# Designing a minibinder against methylated-DNA--protein-cysteine methyltransferase

The target is methylated-DNA--protein-cysteine methyltransferase from Alphaproteobacteria.

Target sequence: MSDLIRHHIETSIGPLTIELTDEALTLLEFGAQGEAMPGTPPRGLGAETARQIEAYFAGKLKQFDLPLRAEGTPFRQKVWQALRDVPYGQTRSYGDIAREVDSAPRAVGGACGANPIAIVVPCHRIVGAGGWIGGFSGGDGCATKNILLEHETAQQRLAV

Starting binder sequence: HRLTEEEAVERGLEAIAAGFGPIETEDEREEVEDFLRRAFRLIRRDPEAGRREVFAFFSRMGEVTEEQIRAFFEQLLELAPRL

A model of the two together, with the target as the first chain:
């Protein structure tokens, strides 16, 4: 039940690492972290997660539909839920989220940095004051954040 | 003289309040404390990793100058060897 399965997924931005149980995705990180399950392609939820991630990078998926279990404080859970409500191709400021969850921007920034499921919980859509895309987010670096935001905005410009 | 992690975090909290404004809620305090523990751990292992973490934390909020962030990081650099 609580056994974690780890997979690496190749994407246009390099490998990603996911961890999951048979019931929920628990982690998505940039890079090939740790030991992946050897010799076995993803199955079940792992295969579906990989399919959706691939579709996201192909520009064919704008909303993930995956069961998530992100461990964190009640405050962090509240912030992560607010992040999930930020639509594909849009951004919010840390202040916007802070007002929504009755907190402060520094606290929201901390919770964003603690996000265990990057991309699917879209902390890359939260940007600094002034709304500029090139700010630092703390995750796996601002270059990755910029790539994700450019991906989403480019796809919106191409959408019919 | 050596500091416990808790003492170093408390000094980091004081530096944040002095440079960036008071910490006013329990949620804010908890997140800032977690950031400080992570930053000290990184600095002790690799100061450049610590610098990146500190800059990322404050840059998320967008209303803090690079000079302010650098000054704060220097305070952490003075504390980290004492852990």
């Amino acid at each position: 039940m609580s056994d974690l399965i780890r997979h690496h997924i190749e994407t246009s931005i390099g490998p990603l690492t996911i961890e999951l149980t048979d019931e929920a995705l628990t982690l998505l990180e940039f890079g090939a972290q740790g030991e992946a399950m050897p010799g076995t392609p993803p199955r079940g939820l792992g295969a579906e997660t990989a399919r959706q991630i691939e579709a996201y990078f192909a520009g064919k998926l704008k909303q993930f539909d995956l069961p998530l279990r992100a461990e964190g404080t009640p405050f962090r859970q509240k912030v992560w839920q607010a992040l999930r409500d930020v639509p594909y191709g849009q951004t919010r400021s840390y202040g916007d989220i802070a007002r929504e969850v009755d907190s402060a921007p520094r606290a929201v920034g901390g919770a964003c940095g603690a996000n265990p499921i990057a991309i699917v919980v879209p902390c890359h859509r939260i940007v600094g004051a002034g709304g500029w895309i090139g700010g630092f987010s703390g995750g796996d670096g601002c270059a990755t954040k910029n790539i994700l935001l450019e991906h989403e905005t480019a796809q919106q410009r191409l959408a019919v | 003289h050596r500091l416990t992690e808790e003492e170093a975090v408390e000094r980091g909290l004081e530096a944040i309040a002095a440079g960036f404004g008071p910490i006013e809620t329990e949620d804010e305090r908890e997140e800032v404390e977690d950031f400080l523990r992570r930053a000290f751990r990184l600095i002790r292992r690799d100061p450049e990793a610590g610098r990146r973490e500190v800059f990322a934390f404050f840059s998320r909020m967008g209303e803090v100058t690079e000079e302010q962030i650098r000054a704060f990081f220097e305070q952490l650099l003075e504390l980290a060897p004492r852990l």

All structures here are computed, so read every effect on binding as a prediction, not a measurement.

Step 1. When D27I is introduced into the starting design, our first baseline, predicted binding is weakened. In binder helix 2, both aspartate and isoleucine lie against target F75. A hydrophobic side chain looks like a natural partner for that ring, but it finds no additional partner, and losing the carboxylate may be the cost. D27 stays.

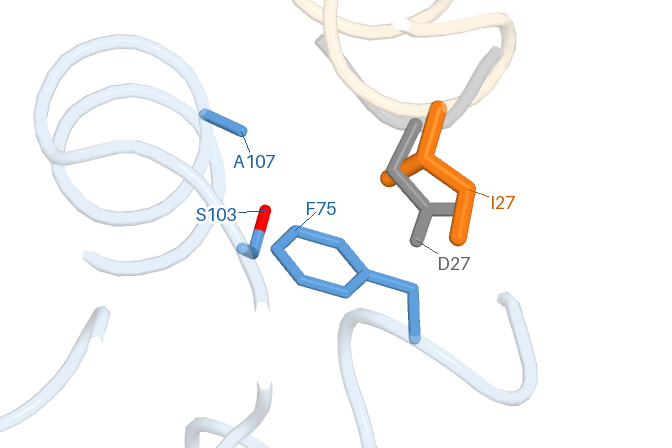
D27I beside target F75, S103 and A107, with the old side chain gray, the new one orange and target residues blue. The close-ups each come from a single predicted structure, whose polar contacts are dashed; a bond that most other predictions lack is treated as absent in the text.

Step 2. S59A is expected to leave the complex about as stable as before. The serine, in binder helix 3, has no consistent contact with the target, and alanine only grazes target G135. Little seems to be lost or gained, and the baseline keeps S59.

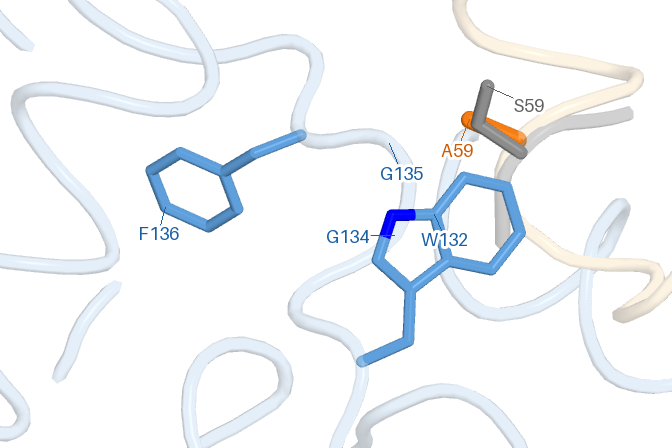
S59A near target W132, G134, G135 and F136.

Step 3. From what the model says, D27H likely diminishes binding. Histidine rests against target F75, just as aspartate does. Two quite different replacements preserve this contact yet fare worse, which suggests that the negative charge or compact polar shape of aspartate matters. D27 is retained.

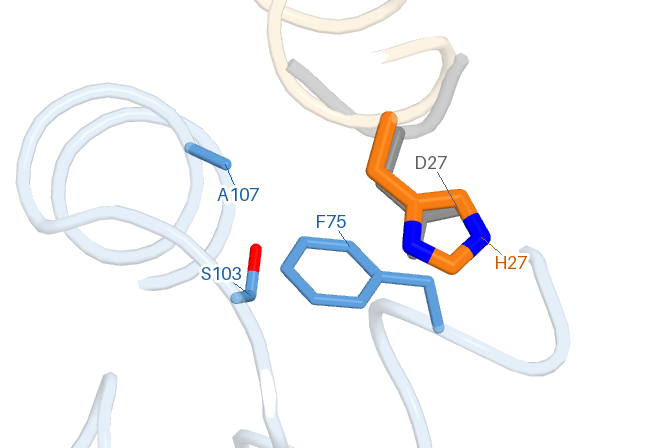
D27H with target F75, S103 and A107.

Step 4. Introducing S59M should leave predicted binding much as it is. Unlike serine, methionine reaches target W132 and G134, and its backbone forms a hydrogen bond with that of target G135. The added contacts bring no clear benefit, for reasons they do not reveal, so the baseline stands.

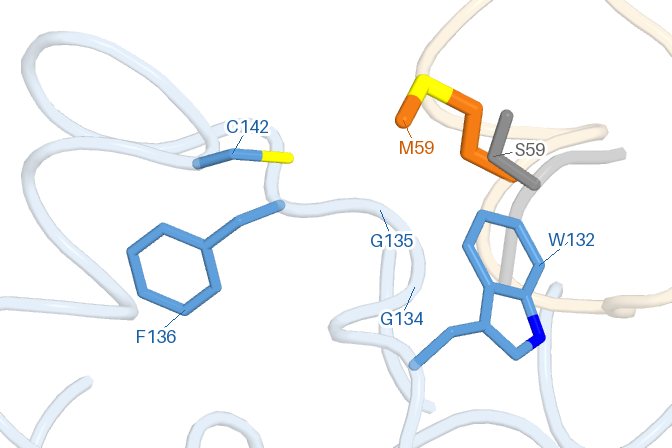
S59M near target W132, G134, G135, F136 and C142.

Step 5. When M61T is introduced into the baseline, computed binding improves. This binder loop position trades contact with target R106 for contact with target P105, while binder E28 gains target A107. The short, branched threonine may fit here with less flexibility to lose than methionine. T61 is carried forward.

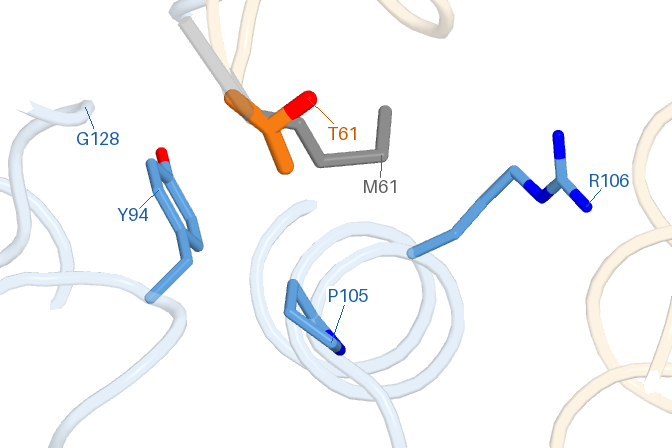
M61T among target Y94, P105, R106 and G128.

Step 6. Were the binder to take on F20Q and V32Q, the predicted result would be a large loss of binding. Position 20, in helix 1, only brushes target R106 with either side chain. Position 32, in helix 2, loses most of its packing against that arginine, although binder D27 gains a hydrogen bond to target S103. Making two hydrophobic residues polar may also disturb the binder's own packing. Neither replacement can be blamed alone, and neither is kept.

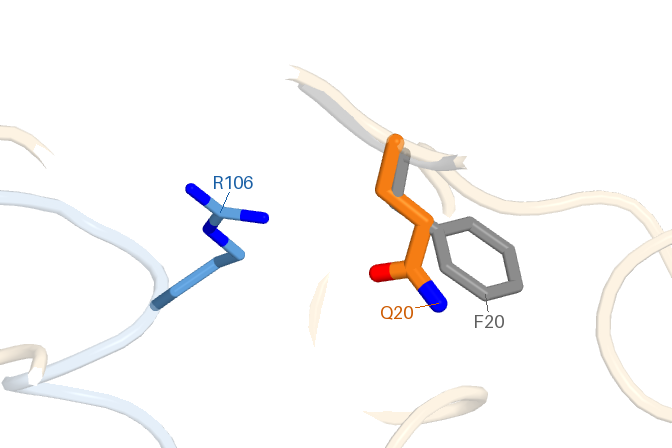
F20Q beside target R106.

Step 7. With R60S in the baseline, modelled binding is weakened. The helix 3 arginine contacts target Y94, G109 and G135 and hydrogen-bonds to the G135 backbone. Serine retains only Y94, probably because it is too short to span this surface. A new contact between binder T61 and target R106 does not make up the difference, and R60 stays.

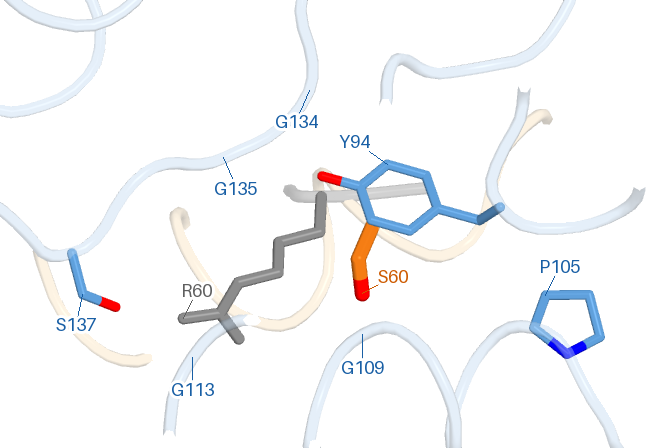
R60S with nearby target residues, including Y94, G109 and G135.

Step 8. V64N is expected to strengthen the complex. Neither valine nor asparagine at this binder loop position holds a contact with the target, so the interface does not explain the gain. Asparagine might better suit the loop's shape or exposure to solvent. N64 joins the baseline.

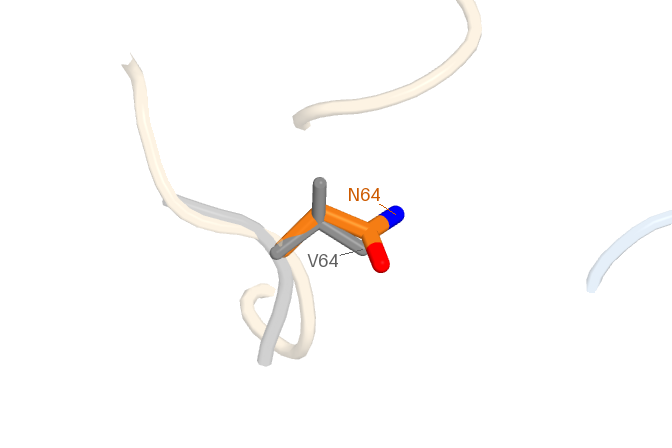
V64N, with no target residue close enough to be drawn.

Step 9. According to the model, T25F together with S59G likely enhances binding. Threonine, in a binder loop, merely skims target S103, whereas phenylalanine lies across target D102, S103 and A104. Position 59 now has a backbone hydrogen bond to target W132 with either serine or glycine. Binder D27 gains a hydrogen bond to target S103, while binder V32 and F57 lose their packing against target R106. The ring's broader coverage is a plausible contributor, but this step cannot divide the credit. Both replacements enter the baseline.

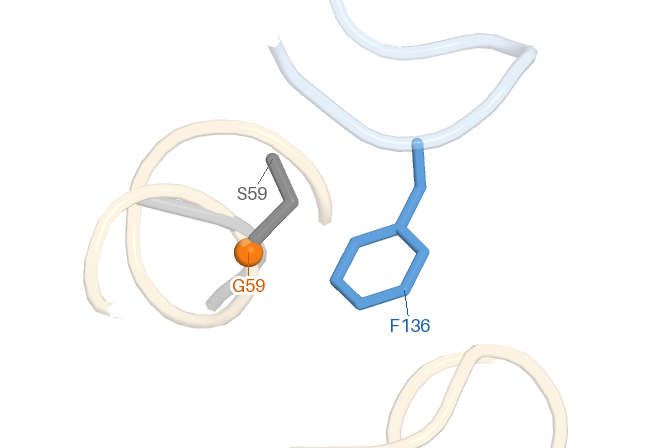
S59G near target F136.

Step 10. Introducing F25T and N64P is predicted to lower binding sharply. Position 25 returns to a glancing contact with target S103, and binder D27 loses its hydrogen bond there. Binder V32 and F57 regain target R106, and binder R60 hydrogen-bonds to target S137. Proline at 64 makes no lasting target contact, but could constrain the loop unfavorably. Either replacement may contribute, and both are dropped.

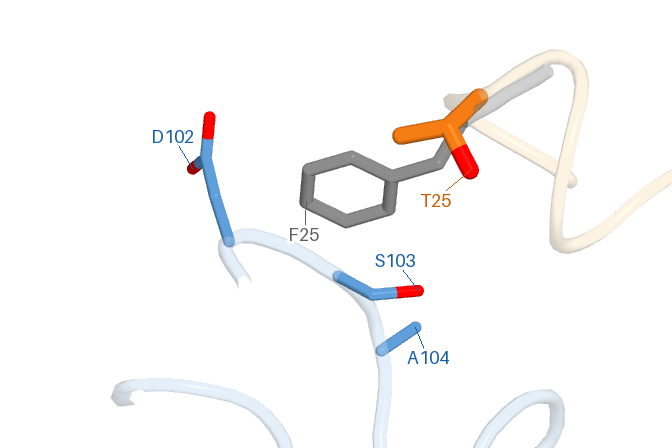
F25T beside target D102, S103 and A104.

Step 11. When R51A is introduced into the baseline, predicted binding holds steady. This helix 3 position has no persistent target contact before or after, which probably explains why its long, charged side chain is dispensable. With no clear gain, the baseline keeps R51.

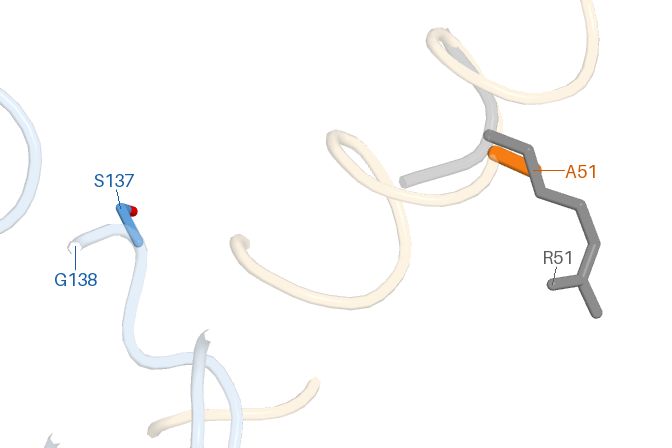
R51A near target S137 and G138.

Step 12. Were the binder to adopt E28V and R60F, a severe loss of binding would be expected. In helix 2, E28 contacts target A104, R106 and A107 and forms a salt bridge with R106. Binder R60 lies against target Y94 and G109, hydrogen-bonding to the G109 backbone. Neither hydrophobic side chain can supply those polar interactions. However, the variant cannot be placed reliably on the target, so its contacts are unknown, as is each replacement's share of the loss. Both are discarded.

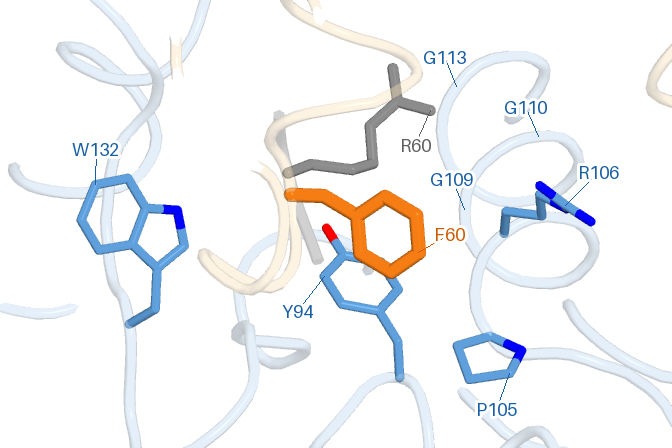
R60F, laid onto the baseline's pose, near target Y94, G109 and W132.

Step 13. When F25Y and E31D are introduced together, computed binding is greatly weakened. In the baseline, F25 covers target D102 through A104, while E31, in helix 2, sits among target F75, R76, A107 and G110 and forms a salt bridge with R76. Aspartate keeps the charge but may fall short of its partners, and tyrosine adds a hydroxyl to accommodate. No dependable bound arrangement emerges to check either idea. The baseline is unchanged.

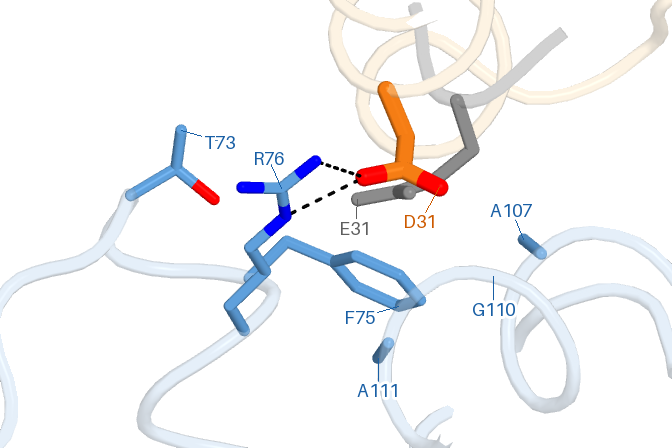
E31D amid target residues including F75, R76, A107 and G110.

Step 14. F25N is expected to weaken the complex. Asparagine hydrogen-bonds to target S103 but gives up the ring's packing across target D102 through A104, and binder E28 loses contact with target A107. Because this replacement comes alone, it supports the inference that broad packing is worth more here than a small polar contact. F25 stays.

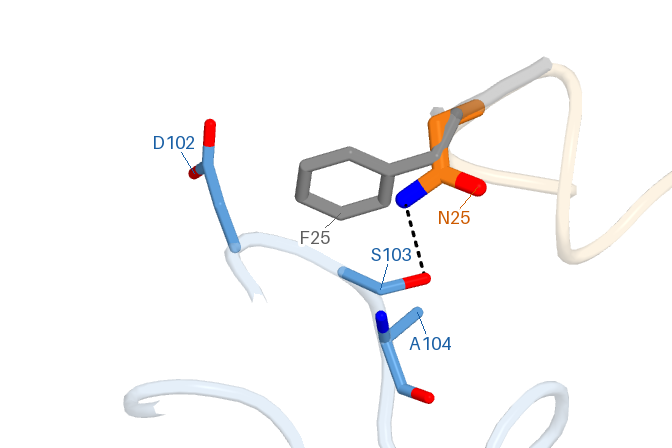
F25N alongside target D102, S103 and A104.

Step 15. From what the model says, E66Q likely has little effect on binding. Neither side chain at this helix 4 position engages the target consistently, so the charge appears unimportant to the interface. The baseline retains E66.

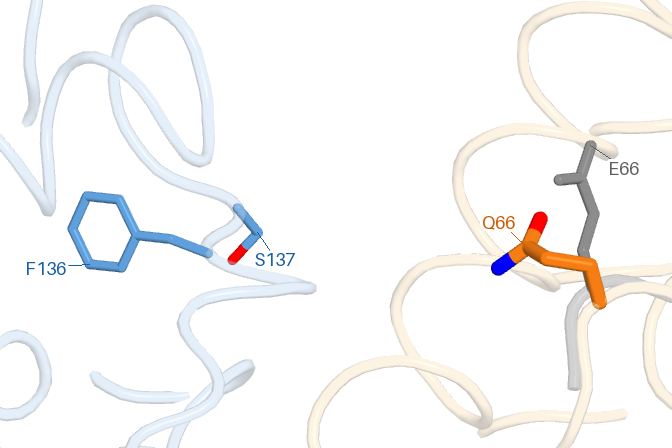
E66Q near target F136 and S137.

Step 16. Introducing E63Y is predicted to lower binding steeply. The glutamate, in a binder loop, makes only light contact with target P105, yet with tyrosine the binder's placement becomes uncertain. So slight a contact does not explain the loss. Added bulk, lost charge or an altered loop shape could be responsible. E63 remains.

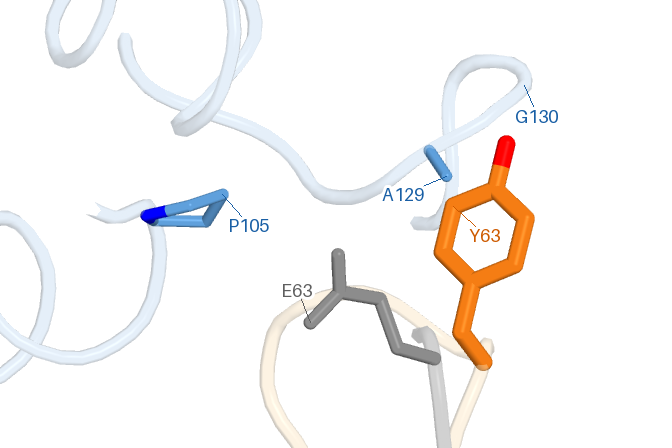
E63Y, laid onto the baseline's pose, near target P105, A129 and G130.

Step 17. When E31K is introduced into the baseline, predicted binding declines drastically. The glutamate pairs with target R76 and nestles against target F75, A107 and G110. Lysine would bring a positive charge toward that arginine, so repulsion is a reasonable inference, though the modelled complex is too uncertain to show new contacts. E31 is kept.

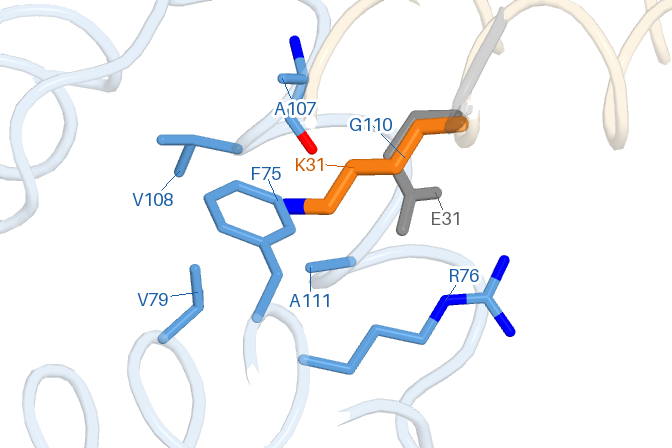
E31K, laid onto the baseline's pose, near target F75, R76, A107 and G110.

Step 18. Were the binder to take on F25Y and F57H, the computed result would be a loss of binding. Tyrosine covers target D102 through A104 as phenylalanine does, and position 57, in helix 3, still only grazes target R106 and G110. Elsewhere, binder V32 gains packing against target R106 while binder E28 loses it. That shift may matter, but cannot be assigned to either replacement. Neither is carried forward.

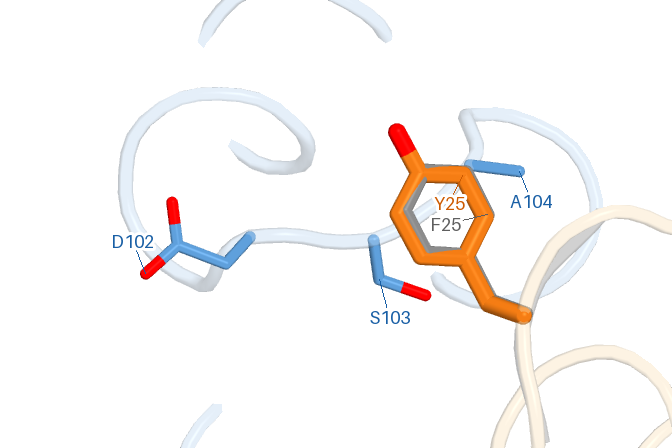
F25Y beside target D102, S103 and A104.

The best design overall is the baseline reached in step 9. It carries T25F, S59G, M61T and V64N, has a confidently modelled interface, and is predicted to bind far better than the start.

Final binder sequence: HRLTEEEAVERGLEAIAAGFGPIEFEDEREEVEDFLRRAFRLIRRDPEAGRREVFAFFGRTGENTEEQIRAFFEQLLELAPRL

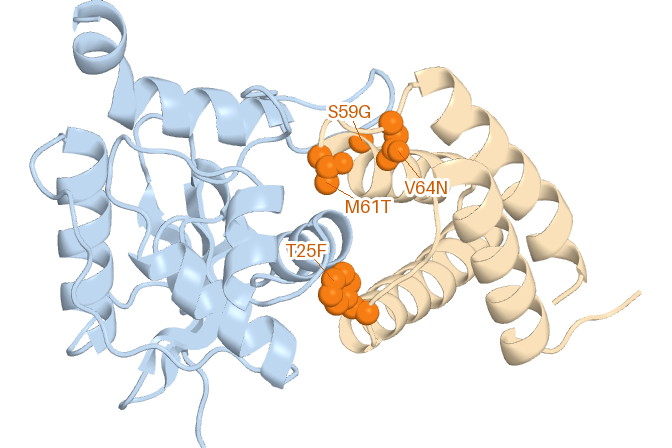
The whole final complex, with the target pale blue, the binder pale orange and the side chains that differ from the start as orange spheres.

For this target, the predictions favor an acidic face on binder helix 2. Binder E28 pairs with target R106, binder E31 and D34 pair with target R76, and binder D27 lies against target F75 while hydrogen-bonding to target S103. The backbone of binder G21 and P22 also holds target R106. Single replacements support aspartate at 27 and glutamate at 31, whereas E28 is changed only in a pair and D34 is untested. Binder R38 puts a like charge near target R76, a possible liability that is also untested.

Around that face, the predictions favor phenylalanine at binder position 25 to cover target D102 through A104, a long hydrogen-bond donor such as arginine at 60 to reach target Y94 and G109, and a compact threonine at 61. In the final complex, that threonine touches target Y94 and P105 and shares a backbone hydrogen bond with target A129. Asparagine is preferred to valine at binder position 64 despite lacking target contacts. Binder positions 51, 59 and 66 tolerate the replacements tried, although glycine at 59 is never tested alone.

The predictions argue against reversing the charge at binder position 31, putting isoleucine or histidine at 27, shortening the side chains at 25 or 60, and placing tyrosine at 63. They also disfavor the pairs F20Q with V32Q, F25T with N64P, E28V with R60F, and F25Y with either E31D or F57H, without showing how the cost divides within each pair.